A nanobody against a bacterial PadR family regulator

The target is a bacterial transcriptional regulator of the PadR family.

Target sequence: MARRLEDLRGSLDLVILKTLSLAPTHGWGIGQRIRQMSSGVLEVNQGSLYPALQRLEKQGLIRSDWGTTDNNRRARYYRLTPSGRRALGDEIDSWERFAEGLGAVLRST

Starting nanobody (VHH), numbered sequentially rather than by an antibody scheme: QLQLVESGGGLVQAGGSMRLSCAASRNIVLSTIGWHRQAPGKQRELVAKIYFDDTYYADSVKGRFTISRDNTKNTVYLQMNSLKVEDTAVYYCAATGPFNGIRQWGQGTQVTVSS

The predicted pose of the binder on its target:
Amino acid sequence: MARRLEDLRGSLDLVILKTLSLAPTHGWGIGQRIRQMSSGVLEVNQGSLYPALQRLEKQGLIRSDWGTTDNNRRARYYRLTPSGRRALGDEIDSWERFAEGLGAVLRST
Amino acid sequence: QLQLVESGGGLVQAGGSMRLSCAASRNIVLSTIGWHRQAPGKQRELVAKIYFDDTYYADSVKGRFTISRDNTKNTVYLQMNSLKVEDTAVYYCAATGPFNGIRQWGQGTQVTVSS
Repeated sequence: MARRLEDLRGSLDLVILKTLSLAPTHGWGIGQRIRQMSSGVLEVNQGSLYPALQRLEKQGLIRSDWGTTDNNRRARYYRLTPSGRRALGDEIDSWERFAEGLGAVLRST
Repeated sequence: QLQLVESGGGLVQAGGSMRLSCAASRNIVLSTIGWHRQAPGKQRELVAKIYFDDTYYADSVKGRFTISRDNTKNTVYLQMNSLKVEDTAVYYCAATGPFNGIRQWGQGTQVTVSS
């Protein structure tokens, strides 16, 4: 069963930044890629996605530009800024240390 | 790795004002930063927290306390106005990661409000 990221606001922002670090993506593509990357475990509704994108852009962590999809339709594409890349890196390092520690505890006998 | 250092505490007369600072050793833009306090003989309680522009305040401090952040300095502030004797406590800064767990506490700063 997919877990909704909107219940964990900071987690949604983190996975959005991670998604954009791999490639610039239009709005509805971000949600799709989060679901794909998590093998269906995570999902994002549109009501949470666009407020998060606005929040991240206001802070200068991402930016948007208009572009054209493969179907020749206009879409707003989002990309990571240098500030966003730095913030993402710091947070991934912190999360990895936490996850390693938690895993060690859970594997203890 | 993340270190939080509180400063700005001290002695103040009731009705007065004081500003606490919480300086972080690394980027905290994606962190929820909160102020907690513990009065003698009482449980530690959340006073205020901030994530981007979203703030929360405990009912006991609404209208008197304001939390803010300066991301260029990796610092979060707690402006405390109209202080009461009941506000006397050790104030702790805490950072919460994306999974709502507190990852780091500061050492605390004493605030004493005298009548």

All structures and binding effects described here are computed predictions, not measurements.

Trial 1 makes the mutation Asn27→Lys in CDR1 of the nanobody. The starting design, which is the first parent, cannot be placed reliably on the target, so Asn27 has no assignable contacts. Predicted binding is essentially unchanged, and the parent is kept. The lysine only grazes target Asp90, apparently too little for the opposite charges to help.

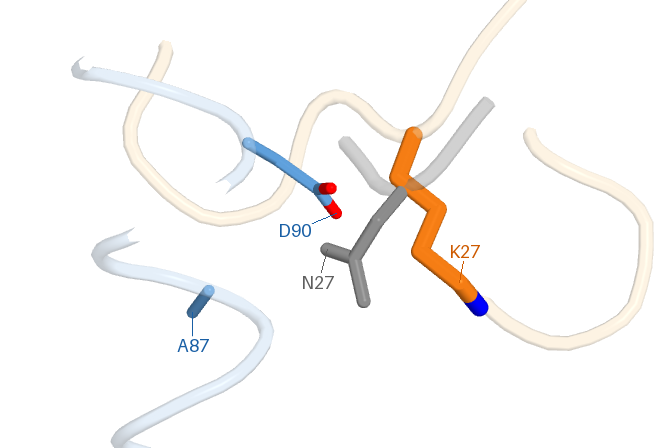
Asn27→Lys, with the old side chain in gray, the new one in orange, and target Ala87 and Asp90 in blue. Dashes in these pictures mark polar contacts in a single prediction; only those that persist from model to model count as bonds in the text.

Trial 2 introduces Asp53→Pro in CDR2, where the parent's contacts are likewise undefined. The variant is a poorer predicted binder and is dropped. It also lacks a dependable binding mode, so the contacts cannot say whether the lost charge or the constrained backbone is responsible.

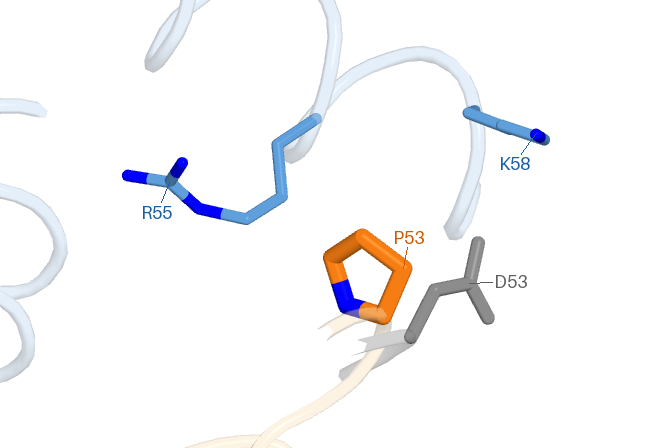
Asp53→Pro, shown with target Arg55 and Lys58.

Trial 3, Val29→Lys, replaces a small hydrophobic CDR1 residue, again without assignable partners, with a long, charged one. Predicted binding is reduced, and valine stays. The placement remains uncertain and offers no structural explanation.

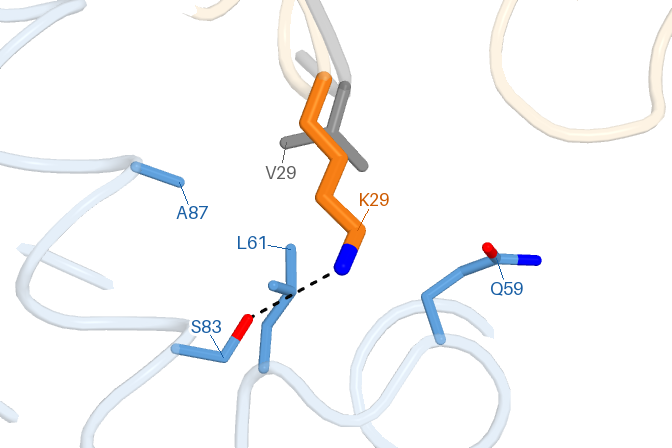
Val29→Lys, shown with target Gln59, Leu61, Ser83 and Ala87.

Trial 4 returns to the unplaced CDR1 asparagine with Asn27→Arg. Predicted binding is improved, and this variant becomes the parent. The nanobody now has a defined position, in which Arg27 lies against Arg86 and Asp90 of a target helix and forms a salt bridge with Asp90. Its broad guanidinium group may engage this surface better than lysine does, despite the nearby positive charge of Arg86.

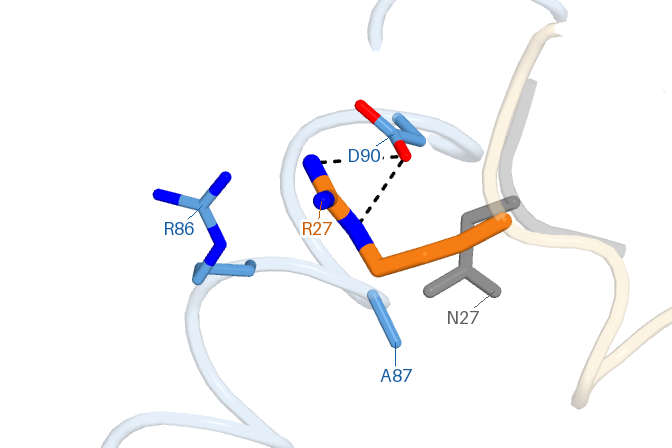
Asn27→Arg, shown with target Arg86, Ala87 and Asp90.

Trial 5 tests Arg27→Thr, removing the side chain that rests on target Arg86 and pairs with Asp90. The mutation is computed to be about neutral, and arginine is retained. Threonine still packs against Asp90, so the salt bridge appears dispensable. Its loss may be offset by relief from repulsion with Arg86.

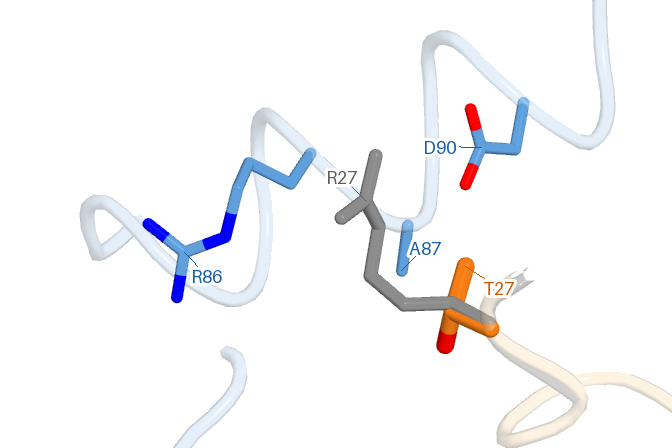
Arg27→Thr, shown with target Arg86, Ala87 and Asp90.

In trial 6, Phe52→Gln replaces a CDR2 ring that lies against target Arg55, Leu56, Gln59 and Leu61. There is no appreciable predicted gain or loss, and the parent stands. Glutamine gives up both leucines but keeps contact with Arg55 and Gln59, and it hydrogen-bonds to target Asp13 and Arg55. The neighboring nanobody residue Tyr51 also gains packing against Asp13. Polar interactions seem to compensate for hydrophobic ones on this chemically mixed patch.

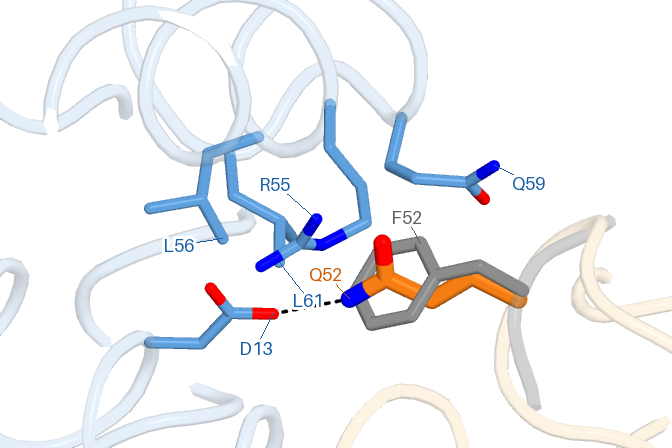
Phe52→Gln, shown with target Asp13, Arg55, Leu56, Gln59 and Leu61.

Trial 7, Phe52→Trp, offers the same patch a larger aromatic ring. The result is a large predicted loss, so phenylalanine remains. The nanobody no longer adopts a reliable position. Since both phenylalanine and glutamine are accommodated, the likely difficulty is the bulk or shape of the indole.

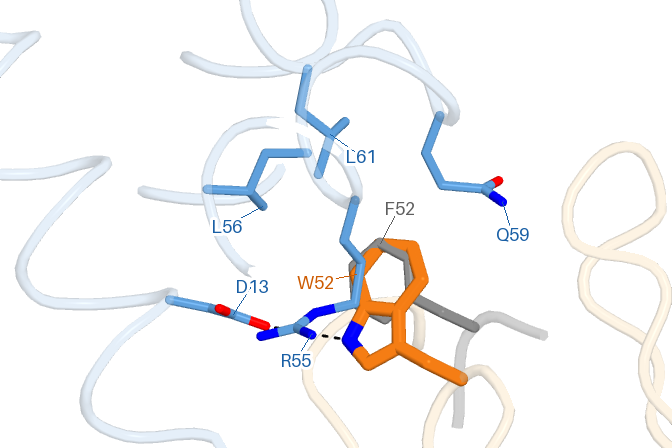
Phe52→Trp, shown with target Asp13, Arg55, Leu56, Gln59 and Leu61.

Trial 8 moves to CDR3 with Gly101→Ile, at a glycine that only brushes target Phe98. The mutation is predicted to boost binding and is carried forward. Isoleucine packs against the Phe98 ring, plausibly burying hydrophobic surface that glycine leaves uncovered. Other contacts shift too: nanobody Arg27, Leu30 and framework Asn71 gain packing against target Ala87, Leu14 and Gln59, respectively. Meanwhile, nanobody Phe52 and Phe99 part from target Leu61 and Leu14, and nanobody Pro98 loses a backbone hydrogen bond to Ser11.

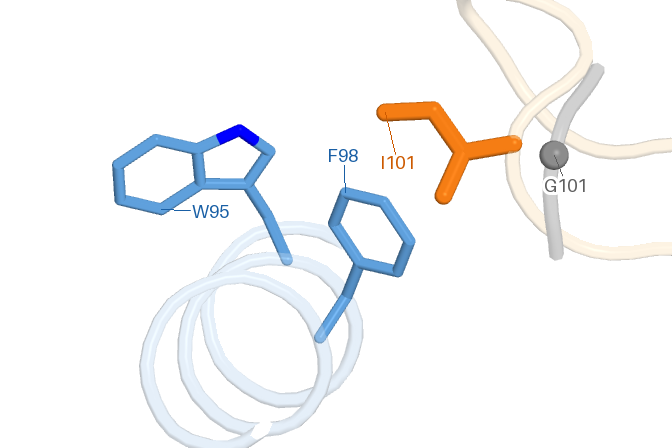
Gly101→Ile, shown with target Trp95 and Phe98.

Trial 9 applies the reversion Arg27→Asn to this new parent, whose arginine touches target Arg86 and Ala87 and forms a salt bridge with Asp90. The change is computed to be unfavorable and is not kept. Asparagine packs against Ala87 and Asp90, with a backbone hydrogen bond to the latter. Nanobody Val29 and Phe52 gain packing, but Asn71 loses its interactions with target Gln59, and Ile102 leaves target Ser94. Because threonine does without the salt bridge in trial 5, charge alone is an unlikely explanation, and these wider shifts may contribute.

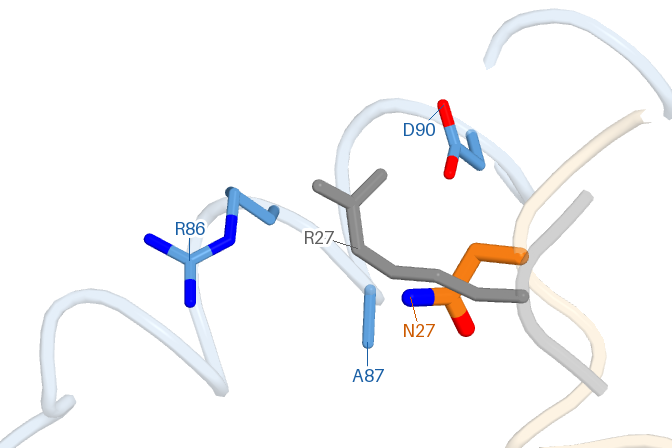
Arg27→Asn, shown with target Arg86, Ala87 and Asp90.

Trial 10 makes Ser31→Leu in CDR1, where the serine has only marginal contact with target Glu91. The variant is a better predicted binder and becomes the parent. Leucine scarcely reaches Glu91 either, so its own contacts do not explain the gain. Elsewhere, nanobody Arg26 forms a salt bridge with Glu91, Leu30 trades target Leu14 for Ala87, and Phe52 regains target Leu61. Nanobody Arg27 and Asn71 lose their packing against target Ala87 and Gln59. The leucine may act indirectly, by altering how CDR1 sits.

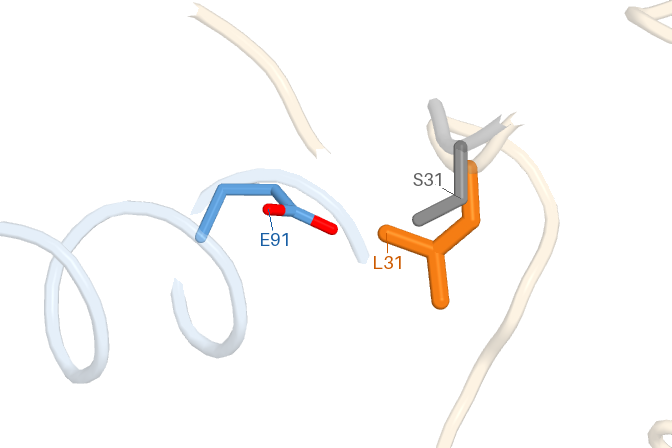
Ser31→Leu, shown with target Glu91.

Trial 11 examines Tyr51→Arg in CDR2. The tyrosine lies against target Arg9, Gly10 and Asp13 and hydrogen-bonds to Asp13. Predicted binding is sharply reduced, and the parent is kept. Arginine forms a salt bridge with Asp13 but also comes close to target Arg55. Nanobody Leu30 and Phe99 gain contacts, while the salt bridge from Arg26 to target Glu91 disappears, along with some packing by Arg27 and Phe52. The new ion pair probably cannot repay the lost ring packing and the repulsion between like charges.

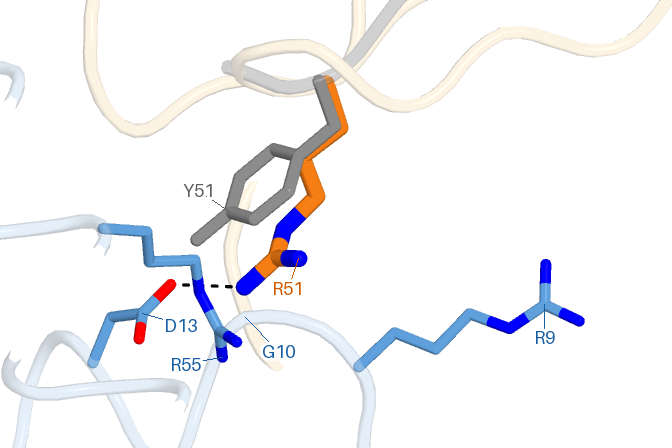
Tyr51→Arg, shown with target Arg9, Gly10, Asp13 and Arg55.

Trial 12, Tyr51→Ser, keeps a hydroxyl group but removes the ring that covers target Arg9, Gly10 and Asp13. A large predicted loss follows, and the variant is set aside. Serine makes no persistent contact with the target, while nanobody Phe52 gains target Asp13 and loses Leu61. A hydroxyl on so short a side chain apparently cannot reach the tyrosine's partner.

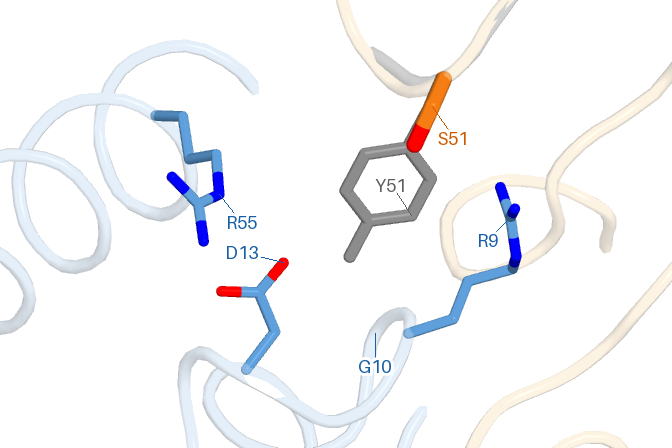
Tyr51→Ser, shown with target Arg9, Gly10, Asp13 and Arg55.

In trial 13, Tyr51→Gly removes the same side chain entirely from its place on that target helix. This is computed to be strongly unfavorable, and tyrosine stays. No dependable complex emerges. Together, the three replacements suggest that tyrosine is an anchor, supplying both a broad packing surface and a well-placed hydrogen bond.

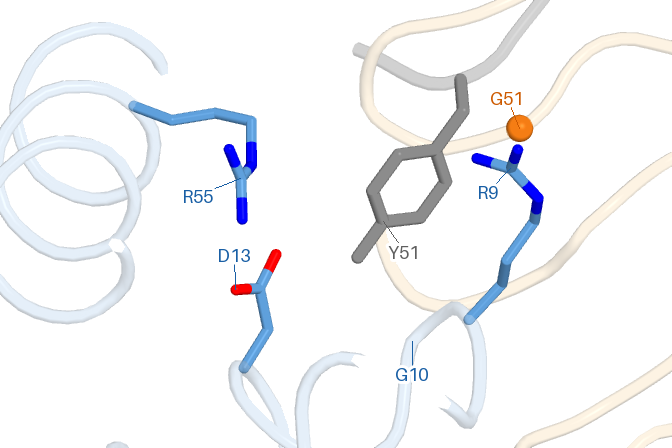
Tyr51→Gly, shown with target Arg9, Gly10, Asp13 and Arg55.

Trial 14 makes Asp53→Leu, at a CDR2 aspartate that forms a salt bridge with target Lys58. The mutation is predicted to diminish binding and is not adopted. Leucine makes only glancing contact with the lysine. Nanobody Arg103 gains a salt bridge with target Glu91 and packing against Ser94, and Phe99 exchanges target Leu5 for Trp95, while Arg27 and Pro98 lose some packing. The missing negative charge is a likely cause, which would also fit the result with proline in trial 2.

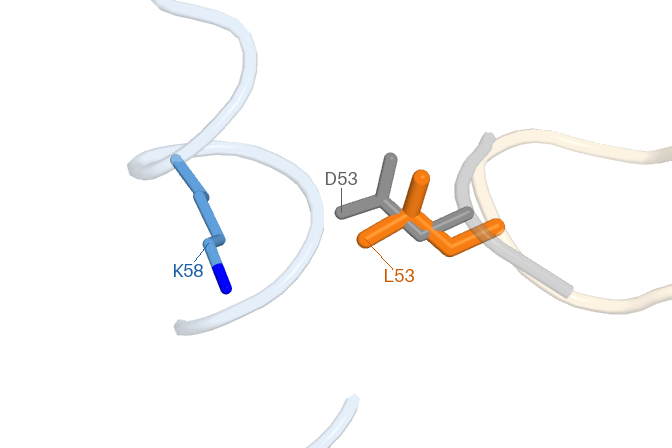
Asp53→Leu, shown with target Lys58.

Trial 15 introduces Leu30→Lys in CDR1, where the leucine nestles against target Leu17, Ala87 and Glu91. The variant is a far poorer predicted binder, and leucine is retained. The nanobody can no longer be positioned with confidence. Although Glu91 offers an opposite charge, the site is partly hydrophobic, and stripping water from a lysine there is probably too costly.

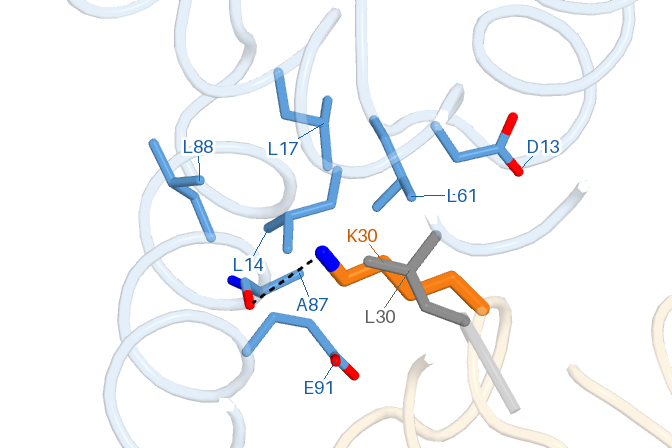
Leu30→Lys, shown with target Asp13, Leu14, Leu17, Leu61, Ala87, Leu88 and Glu91.

Trial 16 tests Pro98→Asn in CDR3, where the proline contacts target Gly10, Leu14 and Glu91. Predicted binding is greatly reduced, and proline stays. Asparagine hydrogen-bonds to both the backbone and the side chain of target Ser11 and packs against Ser11 and Trp95. Nanobody Arg103 also gains a salt bridge with Glu91. However, nanobody Phe99 loses its packing against target Leu5 and Ser11 and its backbone hydrogen bond to Ser11. Proline may both fill a hydrophobic site and hold the loop in a shape that presents Phe99.

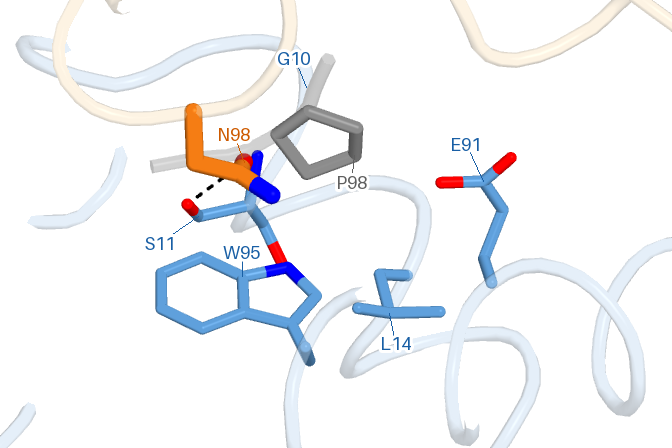
Pro98→Asn, shown with target Gly10, Ser11, Leu14, Glu91 and Trp95.

The best design overall is the variant from trial 10, which carries Asn27→Arg/Ser31→Leu/Gly101→Ile. It is a far better predicted binder than the starting nanobody, although its interface is modelled with only moderate confidence.

Final sequence: QLQLVESGGGLVQAGGSMRLSCAASRRIVLLTIGWHRQAPGKQRELVAKIYFDDTYYADSVKGRFTISRDNTKNTVYLQMNSLKVEDTAVYYCAATGPFNIIRQWGQGTQVTVSS

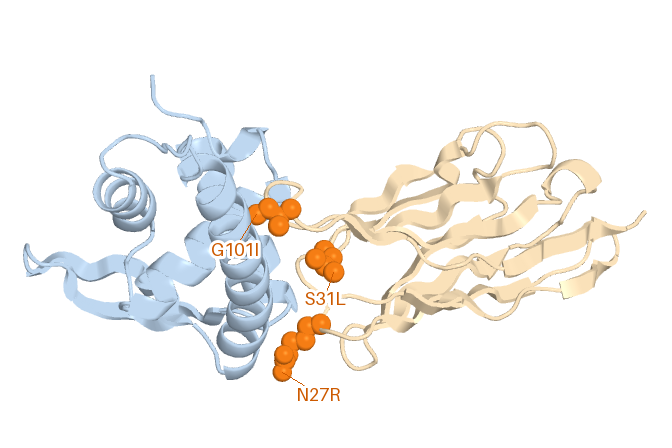
The whole final complex, with the target in pale blue, the nanobody in pale orange, and the side chains that differ from the start as orange spheres.

Against this target, the predictions favor a binder whose interface rests on Tyr51, Leu30 and Pro98. Position 51 calls for a ring that covers target Arg9 and Gly10 and hydrogen-bonds to Asp13, and position 30 for a hydrophobic side chain against target Leu17 and Ala87. Proline is preferred at 98, beside a Phe99 that contacts target Leu5, Leu8, Ser11 and Leu14. A hydrophobic side chain such as isoleucine at 101 suits target Trp95 and Phe98, and leucine is favored over serine at 31, perhaps indirectly.

Around these residues, the predictions favor an acidic side chain at 53, facing target Lys58. The model also pairs nanobody Arg26 with target Glu91 and nanobody Asp54 with target Arg9, though neither position is varied. There is some latitude at 27, where arginine and threonine serve about equally, and at 52, which accepts phenylalanine or glutamine. The predictions argue against lysine at 29 or 30, tryptophan at 52 and asparagine at 27, and against giving up the packing of Tyr51 or Pro98 for a new salt bridge or extra hydrogen bonds.